Student: The target is a protein-tyrosine-phosphatase from Pseudomonadota: MSFEKILVVCVGNICRSPIGEALLRKQHPNLIVKSAGLSALVGEGADEKAIQVMDEWHIDMRSHRAQQLTQELMQTFDLVLCMSKDQESWIKQNYSSQRGKVYRIGHWINENVADPYKLPIEKFYESRAVLSEAVESWKDKLA

The starting minibinder is: GLKHLSIEDLKKKLKEIGLDKFYEKMGISEEKAEKLVEALKKQNIPITEKNRDLVKEIIRNYAAQ

The two are predicted to dock like this:
């Protein structure tokens, strides 16, 4: 199966999923990569600490605007990558017809990506590290 | 389920799953509490032990700090 459209999901769509989106887009520039939130802070940009840790890797996330996960997004995207087992289970239960396209972004490394929101920048570095490893683990799976 | 959820109902349900003190610590304004209730209702996210960690993450999005 060939993937064209990848949706990265977290809760707020301002910390973890924008980082995952940016890393996947960089790794696979010919794929369409977007992100959304289970309970998004709609219209907000990426968290300032998320921007800071990604600026250090020369990846600019300032154009990001949070959007809400919808049935339309679930139907449009070929693969849906979320942050944790709990998120994966909830998505599969509430979008059961699309359950086959839902995985943790950390599926192949068996890792959850912890929520760094409202925590010190060290937690954003930790999330960036896990997300980077997770995105790398998808490289040979996505084309 | 969640279609009649009020702020008072939210607080009662959070106490049942051990998130009442976490909720207080977040310092959520009344305005943001109403938005939180609307989000939980709209997204059909039940306030239950099964969803405790997901509910906790959602609450943090509305924190004052």
């Amino acid at each position: 199966m060939s993937f064209e459209k990848i949706l990265v999901v977290c809760v707020g769509n301002i910390c973890r999923s924008p980082i995952g989106e940016a890393l996947l887009r960089k790794q696979h520039p010919n794929l369409i990569v977007k992100s959304a939130g289970l309970s998004a802070l709609v219209g907000e940009g990426a968290d300032e600490k998320a921007i800071q840790v990604m600026d250090e890797w020369h990846i600019d996330m300032r154009s990001h605007r949070a959007q809400q996960l919808t049935q339309e997004l679930m139907q449009t995207f070929d693969l849906v990558l979320c942050m944790s087992k709990d998120q994966e289970s909830w998505i599969k239960q509430n979008y059961s017809s699309q359950r086959g396209k839902v995985y943790r972004i950390g599926h192949w490394i068996n890792e959850n990506v912890a929520d760094p929101y409202k925590l010190p920048i060290e937690k954003f570095y930790e999330s960036r590290a896990v997300l980077s490893e997770a995105v790398e683990s998808w490289k040979d799976k996505l084309a | 389920g969640l279609k009649h959820l009020s702020i008072e109902d939210l607080k009662k349900k959070l106490k049942e799953i051990g998130l009442d003190k976490f909720y207080e610590k977040m310092g959520i304004s009344e305005e943001k509490a109403e938005k939180l209730v609307e989000a939980l209702k709209k997204q059909n996210i039940p306030i239950t032990e099964k969803n405790r960690d997901l509910v906790k993450e959602i609450i943090r999005n509305y924190a004052a700090q």

Tutor: Every structure and every effect on binding discussed here comes from computation, not from an experiment.

Student: What does N61E do to the starting binder?

Tutor: Predicted affinity falls. The substitution replaces a neutral amide in the binder's fourth helix with a negative charge. Neither design can be placed reliably on the target, so no contact explains the decline. The starting design remains our best so far, the incumbent.

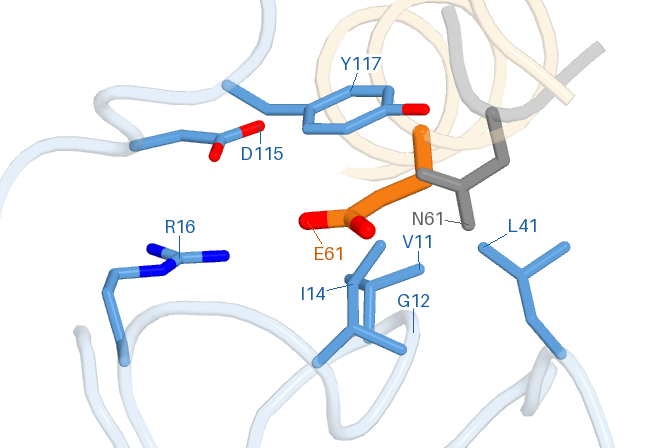
N61E is shown near target Arg16, Leu41, Asp115 and Tyr117, with the old side chain gray, the new one orange and the target's residues blue. Here and below, any dashes link polar atoms that lie close in one sampled model; the text goes by what most predictions agree on, which may be fewer bonds.

Student: What about L54I, in the same helix?

Tutor: Predicted affinity rises sharply, and this variant becomes the incumbent. With Leu54 the binder has no dependable position, whereas Ile54 nestles against target Leu38, Asp86, Gln87 and Trp90. Leucine and isoleucine are equal in size and similarly hydrophobic, but isoleucine branches closer to the backbone. The likely lesson is that this patch selects for shape as well as hydrophobicity.

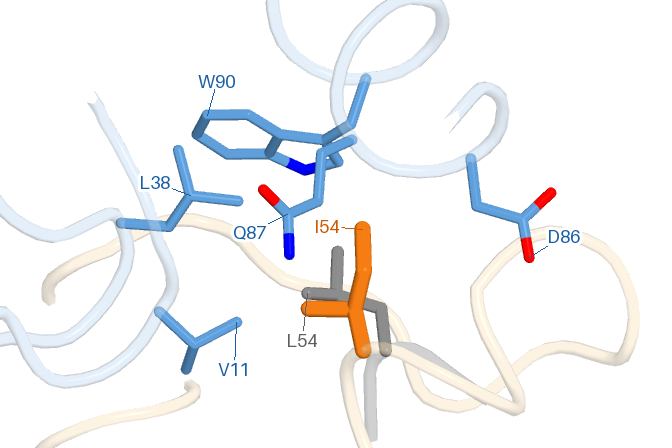
L54I is shown with target Leu38, Asp86, Gln87 and Trp90.

Student: And I54N at that position?

Tutor: It is predicted to weaken binding greatly, so Ile54 stays. The defined arrangement around target Leu38 and Trp90 gives way to an uncertain one. Asparagine is polar and lacks isoleucine's early branch, so it probably suits those nonpolar side chains in neither chemistry nor shape.

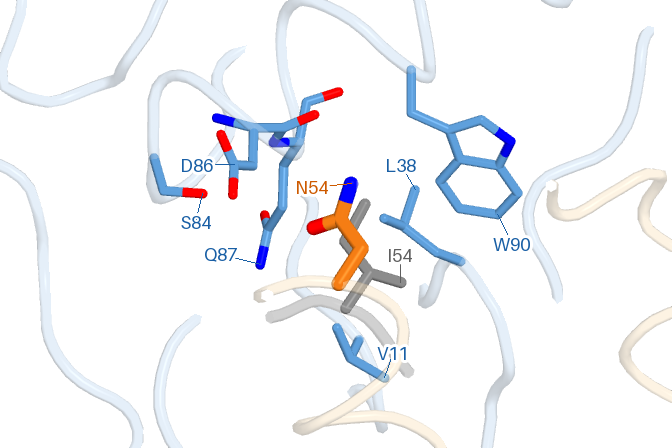
I54N appears among target Leu38, Asp86, Gln87 and Trp90.

Student: How does I45W/A63W fare?

Tutor: Predicted affinity falls steeply, and the incumbent stands. Before the change, binder Ile45, in a loop, rests against target Trp90, and binder Ala63, in the fourth helix, makes a backbone hydrogen bond to target Lys118. Afterward the binder has no clear placement. Tryptophan may be too bulky at either site, but the two effects cannot be separated.

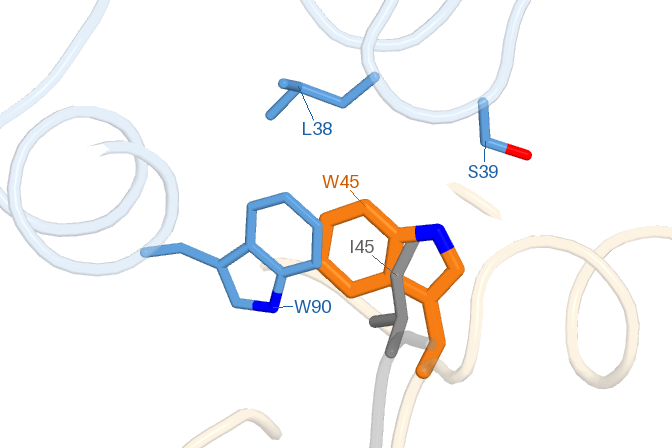
I45W is drawn beside target Leu38, Ser39 and Trp90.

Student: What happens with M26E/I54L?

Tutor: The pair is predicted to weaken binding substantially and is dropped. Binder Met26, in the second helix, has no lasting contact with the target, while Ile54 sits against the patch around target Trp90. With leucine back, the docking becomes as uncertain as it is in the starting design. That points toward position 54, although the new glutamate could contribute.

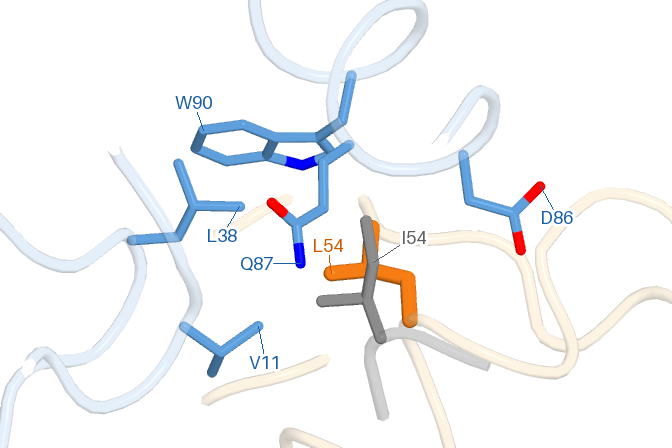
I54L is shown alongside target Leu38, Asp86, Gln87 and Trp90.

Student: E57D/I58Y/N61F lies entirely in the fourth helix. What is its effect?

Tutor: Predicted affinity falls far below the incumbent's. Binder Glu57 forms a salt bridge with target Arg16 and lies against Val11 and Asp115, despite sharing the latter's charge. Binder Ile58 meets target Ser39, and binder Asn61 meets target Leu41 and Tyr117. The variant yields no trustworthy complex. Aspartate may be too short for the salt bridge, or the aromatic rings may crowd this face of the helix.

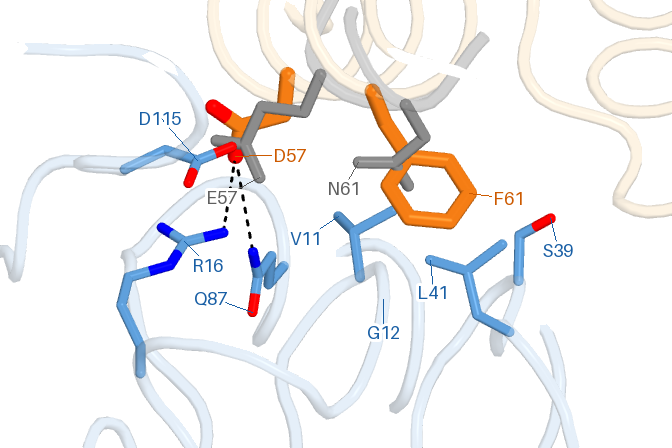
E57D and N61F are shown with target Val11, Arg16, Leu41 and Asp115.

Student: And A39T/I45L/E57H?

Tutor: This variant is predicted to weaken binding severely, so nothing carries forward. Binder Ala39, in the third helix, only grazes target Ser39. Of the other changes, leucine reshapes the side chain that meets target Trp90, and histidine removes the negative charge paired with target Arg16. Losing that salt bridge is a plausible cause, but the substitutions come together and the new placement is unresolved.

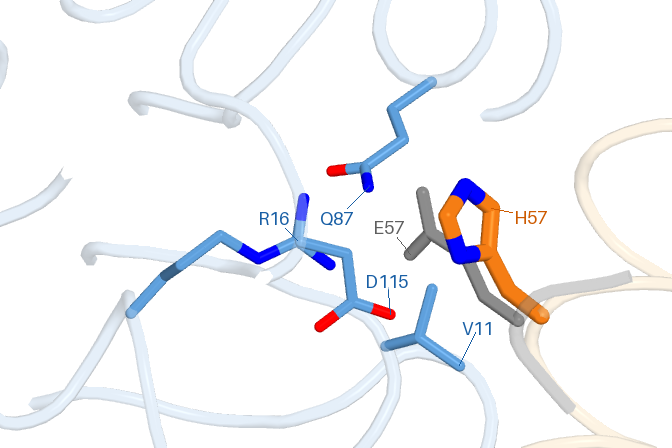
E57H is drawn with target Val11, Arg16, Gln87 and Asp115.

Student: What does Q43I do alone?

Tutor: Predicted affinity falls sharply, and the incumbent is kept. Binder Gln43, in the third helix, lies against target Ser39 and Gln68 and hydrogen-bonds to the latter. With isoleucine, the binder finds no settled position. A shorter, branched hydrocarbon side chain cannot make that bond, which suggests that this polar spot favors reach and a hydrogen-bonding tip.

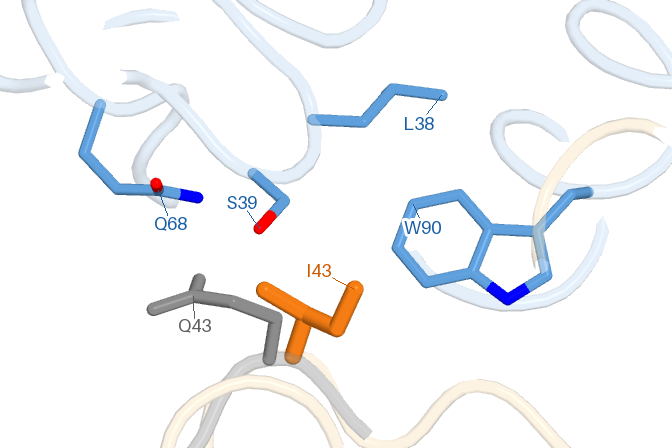
Q43I appears beside target Leu38, Ser39, Gln68 and Trp90.

Student: How about Q43F/N61I?

Tutor: It is predicted to weaken binding by a wide margin and is set aside. Here the complex stays defined. Binder Phe43 still contacts target Ser39 and Gln68, but without the hydrogen bond, and binder Ile61 keeps asparagine's contacts with target Leu41 and Tyr117. Elsewhere, binder Ala64 gains contact with target Tyr117 and Lys118, while binder Ala63 loses its backbone bond to Lys118. The missing bond to Gln68 fits the Q43I result, though N61I may share the responsibility.

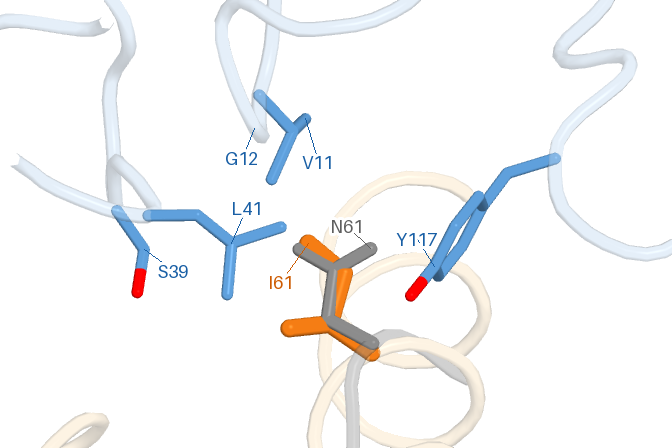
N61I is shown near target Val11, Ser39, Leu41 and Tyr117.

Student: What comes of I45K/K50R?

Tutor: Predicted affinity falls heavily, leaving the incumbent in place. Both are binder loop positions: Ile45 leans on target Trp90, and Lys50 hydrogen-bonds to target Gln93. The variant's placement is too uncertain to follow either contact. Replacing a hydrophobic side chain with a charged one looks more disruptive than exchanging two positive ones, but that is an inference from chemistry.

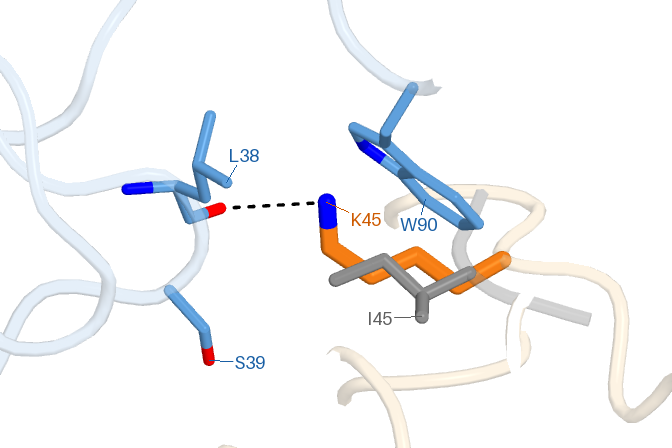
I45K is drawn near target Leu38, Ser39 and Trp90.

Student: And E57D/Q65M?

Tutor: Predicted affinity again falls a long way, and neither substitution is kept. Gln65, at the binder's end, merely brushes target Lys118, whereas binder Glu57 holds the salt bridge to target Arg16. No reliable docking emerges after the change. Aspartate keeps the charge but is a methylene shorter, so reach may matter at position 57, although Q65M cannot be ruled out.

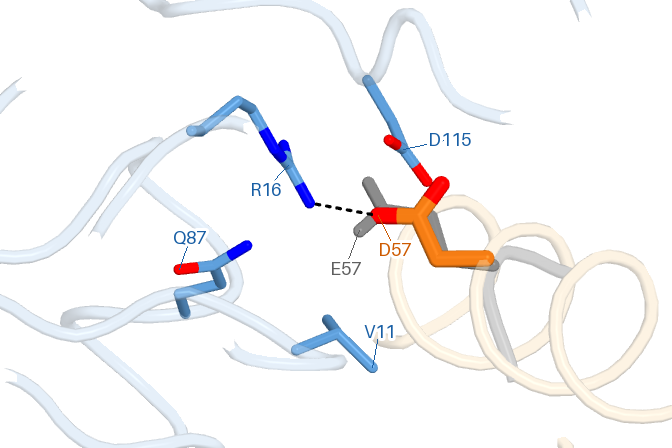
E57D appears with target Val11, Arg16, Gln87 and Asp115.

Student: What is the effect of A39G?

Tutor: It is predicted to weaken binding, though less drastically, and the incumbent holds. The light touch between binder Ala39 and target Ser39 disappears with the methyl group. Glycine also tends to destabilize helices, so some of the cost may come from loosening the helix that carries binder Gln43.

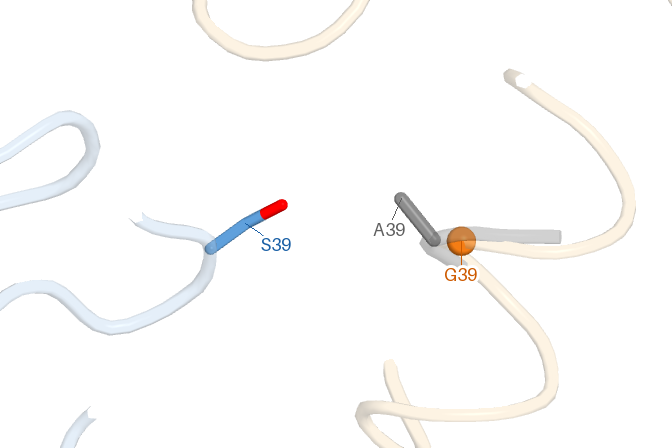
A39G is shown beside target Ser39.

Student: How does Q43R/I54P/I58M compare?

Tutor: Predicted affinity falls steeply, so the variant is discarded. It alters the binder residues facing target Gln68, the Trp90 patch and Ser39 all at once, and leaves no well-defined complex. Proline is the leading suspect, since it removes the isoleucine at 54 and tends to break helices. The result says little about either companion substitution.

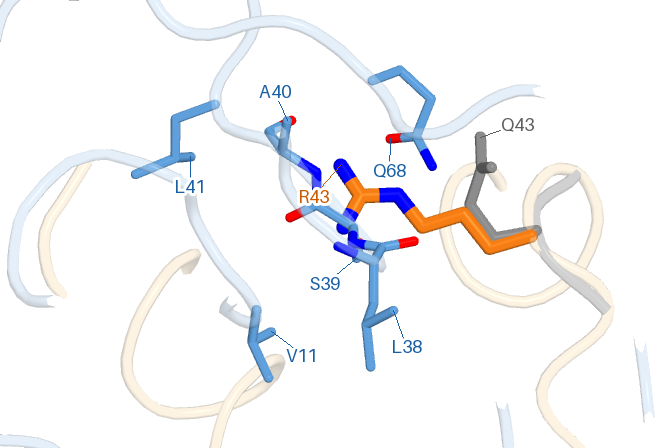
Q43R is shown near target Leu38, Ser39 and Gln68, with the variant laid onto the earlier design's pose.

Student: What about A39L/Q43R?

Tutor: This pair is predicted to strengthen binding greatly, and it becomes the incumbent. Binder Arg43 keeps glutamine's contacts with target Ser39 and Gln68, including the hydrogen bond, while binder Leu39 only skims Ser39, as alanine does. Farther away, binder Ala64 gains contact with target Tyr117 and binder Gln65 with target Leu41, and the backbone bond from binder Ala63 to target Lys118 is lost.

Arginine offers the long, hydrogen-bonding side chain that isoleucine and phenylalanine lack, and leucine suits a helix better than glycine. Still, neither substitution can take the credit alone, and the local contacts do not explain so large a gain. Nor is the Ala64 contact sufficient, since it also appears with Q43F/N61I.

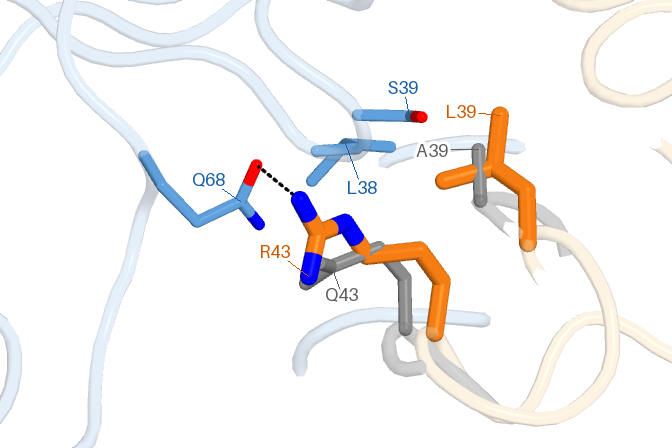
Q43R and A39L are drawn with target Leu38, Ser39 and Gln68.

Student: From there, what does R43L/K50N/N61F do?

Tutor: Predicted affinity falls sharply, and the incumbent is unchanged. Leucine cannot reproduce the side-chain hydrogen bond from binder Arg43 to target Gln68. Asparagine at 50 may not reach target Gln93 as lysine does, and phenylalanine adds bulk where binder Asn61 meets target Leu41 and Tyr117. With the variant's position in doubt, any of these could matter, but every variant with a nonpolar residue at 43 has now fared poorly.

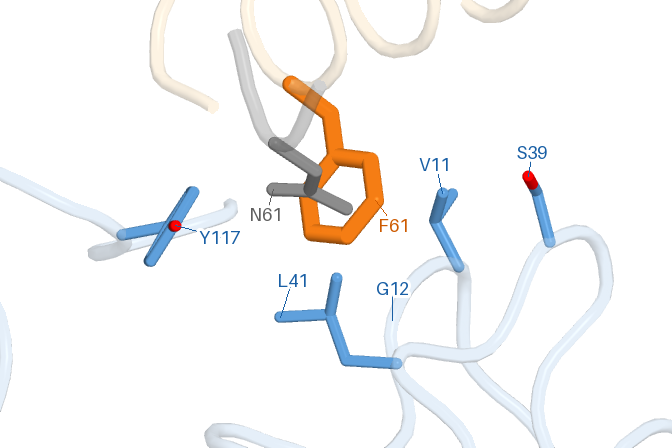
N61F appears near target Val11, Ser39, Leu41 and Tyr117.

Student: And D9E/I28Y/I58V?

Tutor: Predicted affinity rises, making this variant the incumbent. Binder position 9, in the first helix, and position 28, in a loop, make no persistent target contact before or after. At 58, isoleucine's firmer contact with target Ser39 becomes valine's light touch on Val11 and Ser39. A smaller side chain might let the helix settle more comfortably, or the distant changes might help the fold. The contacts do not decide between these ideas.

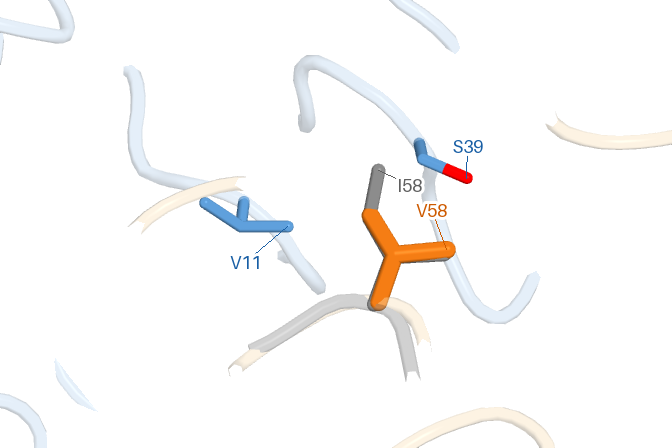
I58V is shown with target Val11 and Ser39.

Student: Which design is best overall?

Tutor: The one carrying D9E/I28Y/A39L/Q43R/L54I/I58V, whose predicted affinity is far above the start's and whose interface is modelled with confidence. Its sequence is: GLKHLSIEELKKKLKEIGLDKFYEKMGYSEEKAEKLVELLKKRNIPITEKNRDIVKEVIRNYAAQ

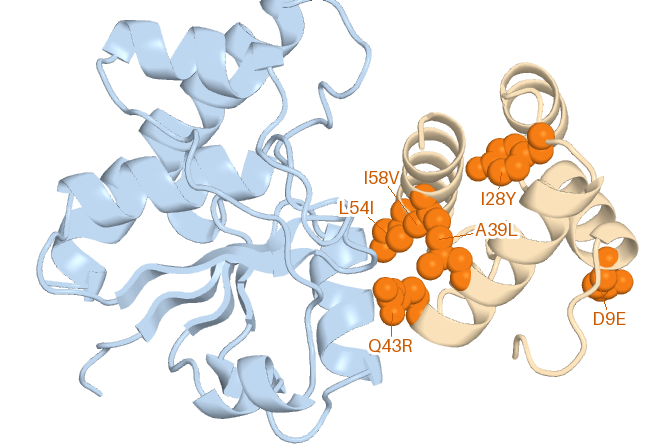
The whole final complex is shown with the target pale blue, the binder pale orange and the side chains that differ from the start as orange spheres.

Student: So what does this target want from a binder?

Tutor: Most clearly, the predictions favor isoleucine at binder position 54, against target Leu38, Asp86, Gln87 and Trp90. They also favor a long hydrogen-bonding side chain at 43 for target Gln68, with arginine alongside Leu39 doing best. Glu57 for target Arg16, Ile45 for target Trp90 and Asn61 for target Leu41 and Tyr117 look worth keeping, though that evidence comes mostly from combined substitutions.

Other modelled contacts complete the interface without being tested individually. Binder Asn44 hydrogen-bonds to target Asn94 and makes a backbone hydrogen bond with Trp90. Binder Arg60 forms a salt bridge with target Asp115 and lies against Lys118. At the binder's end, Ala64 meets target Tyr117, and Gln65 touches target Leu41 and hydrogen-bonds to Glu44.

The predictions argue against leucine or asparagine at binder position 54, nonpolar residues at 43, glycine at 39 and, in the starting design at least, glutamate at 61. More tentatively, they disfavor proline at 54, shortening or neutralizing Glu57, replacing Ile45, and aromatic bulk at 58 or 61.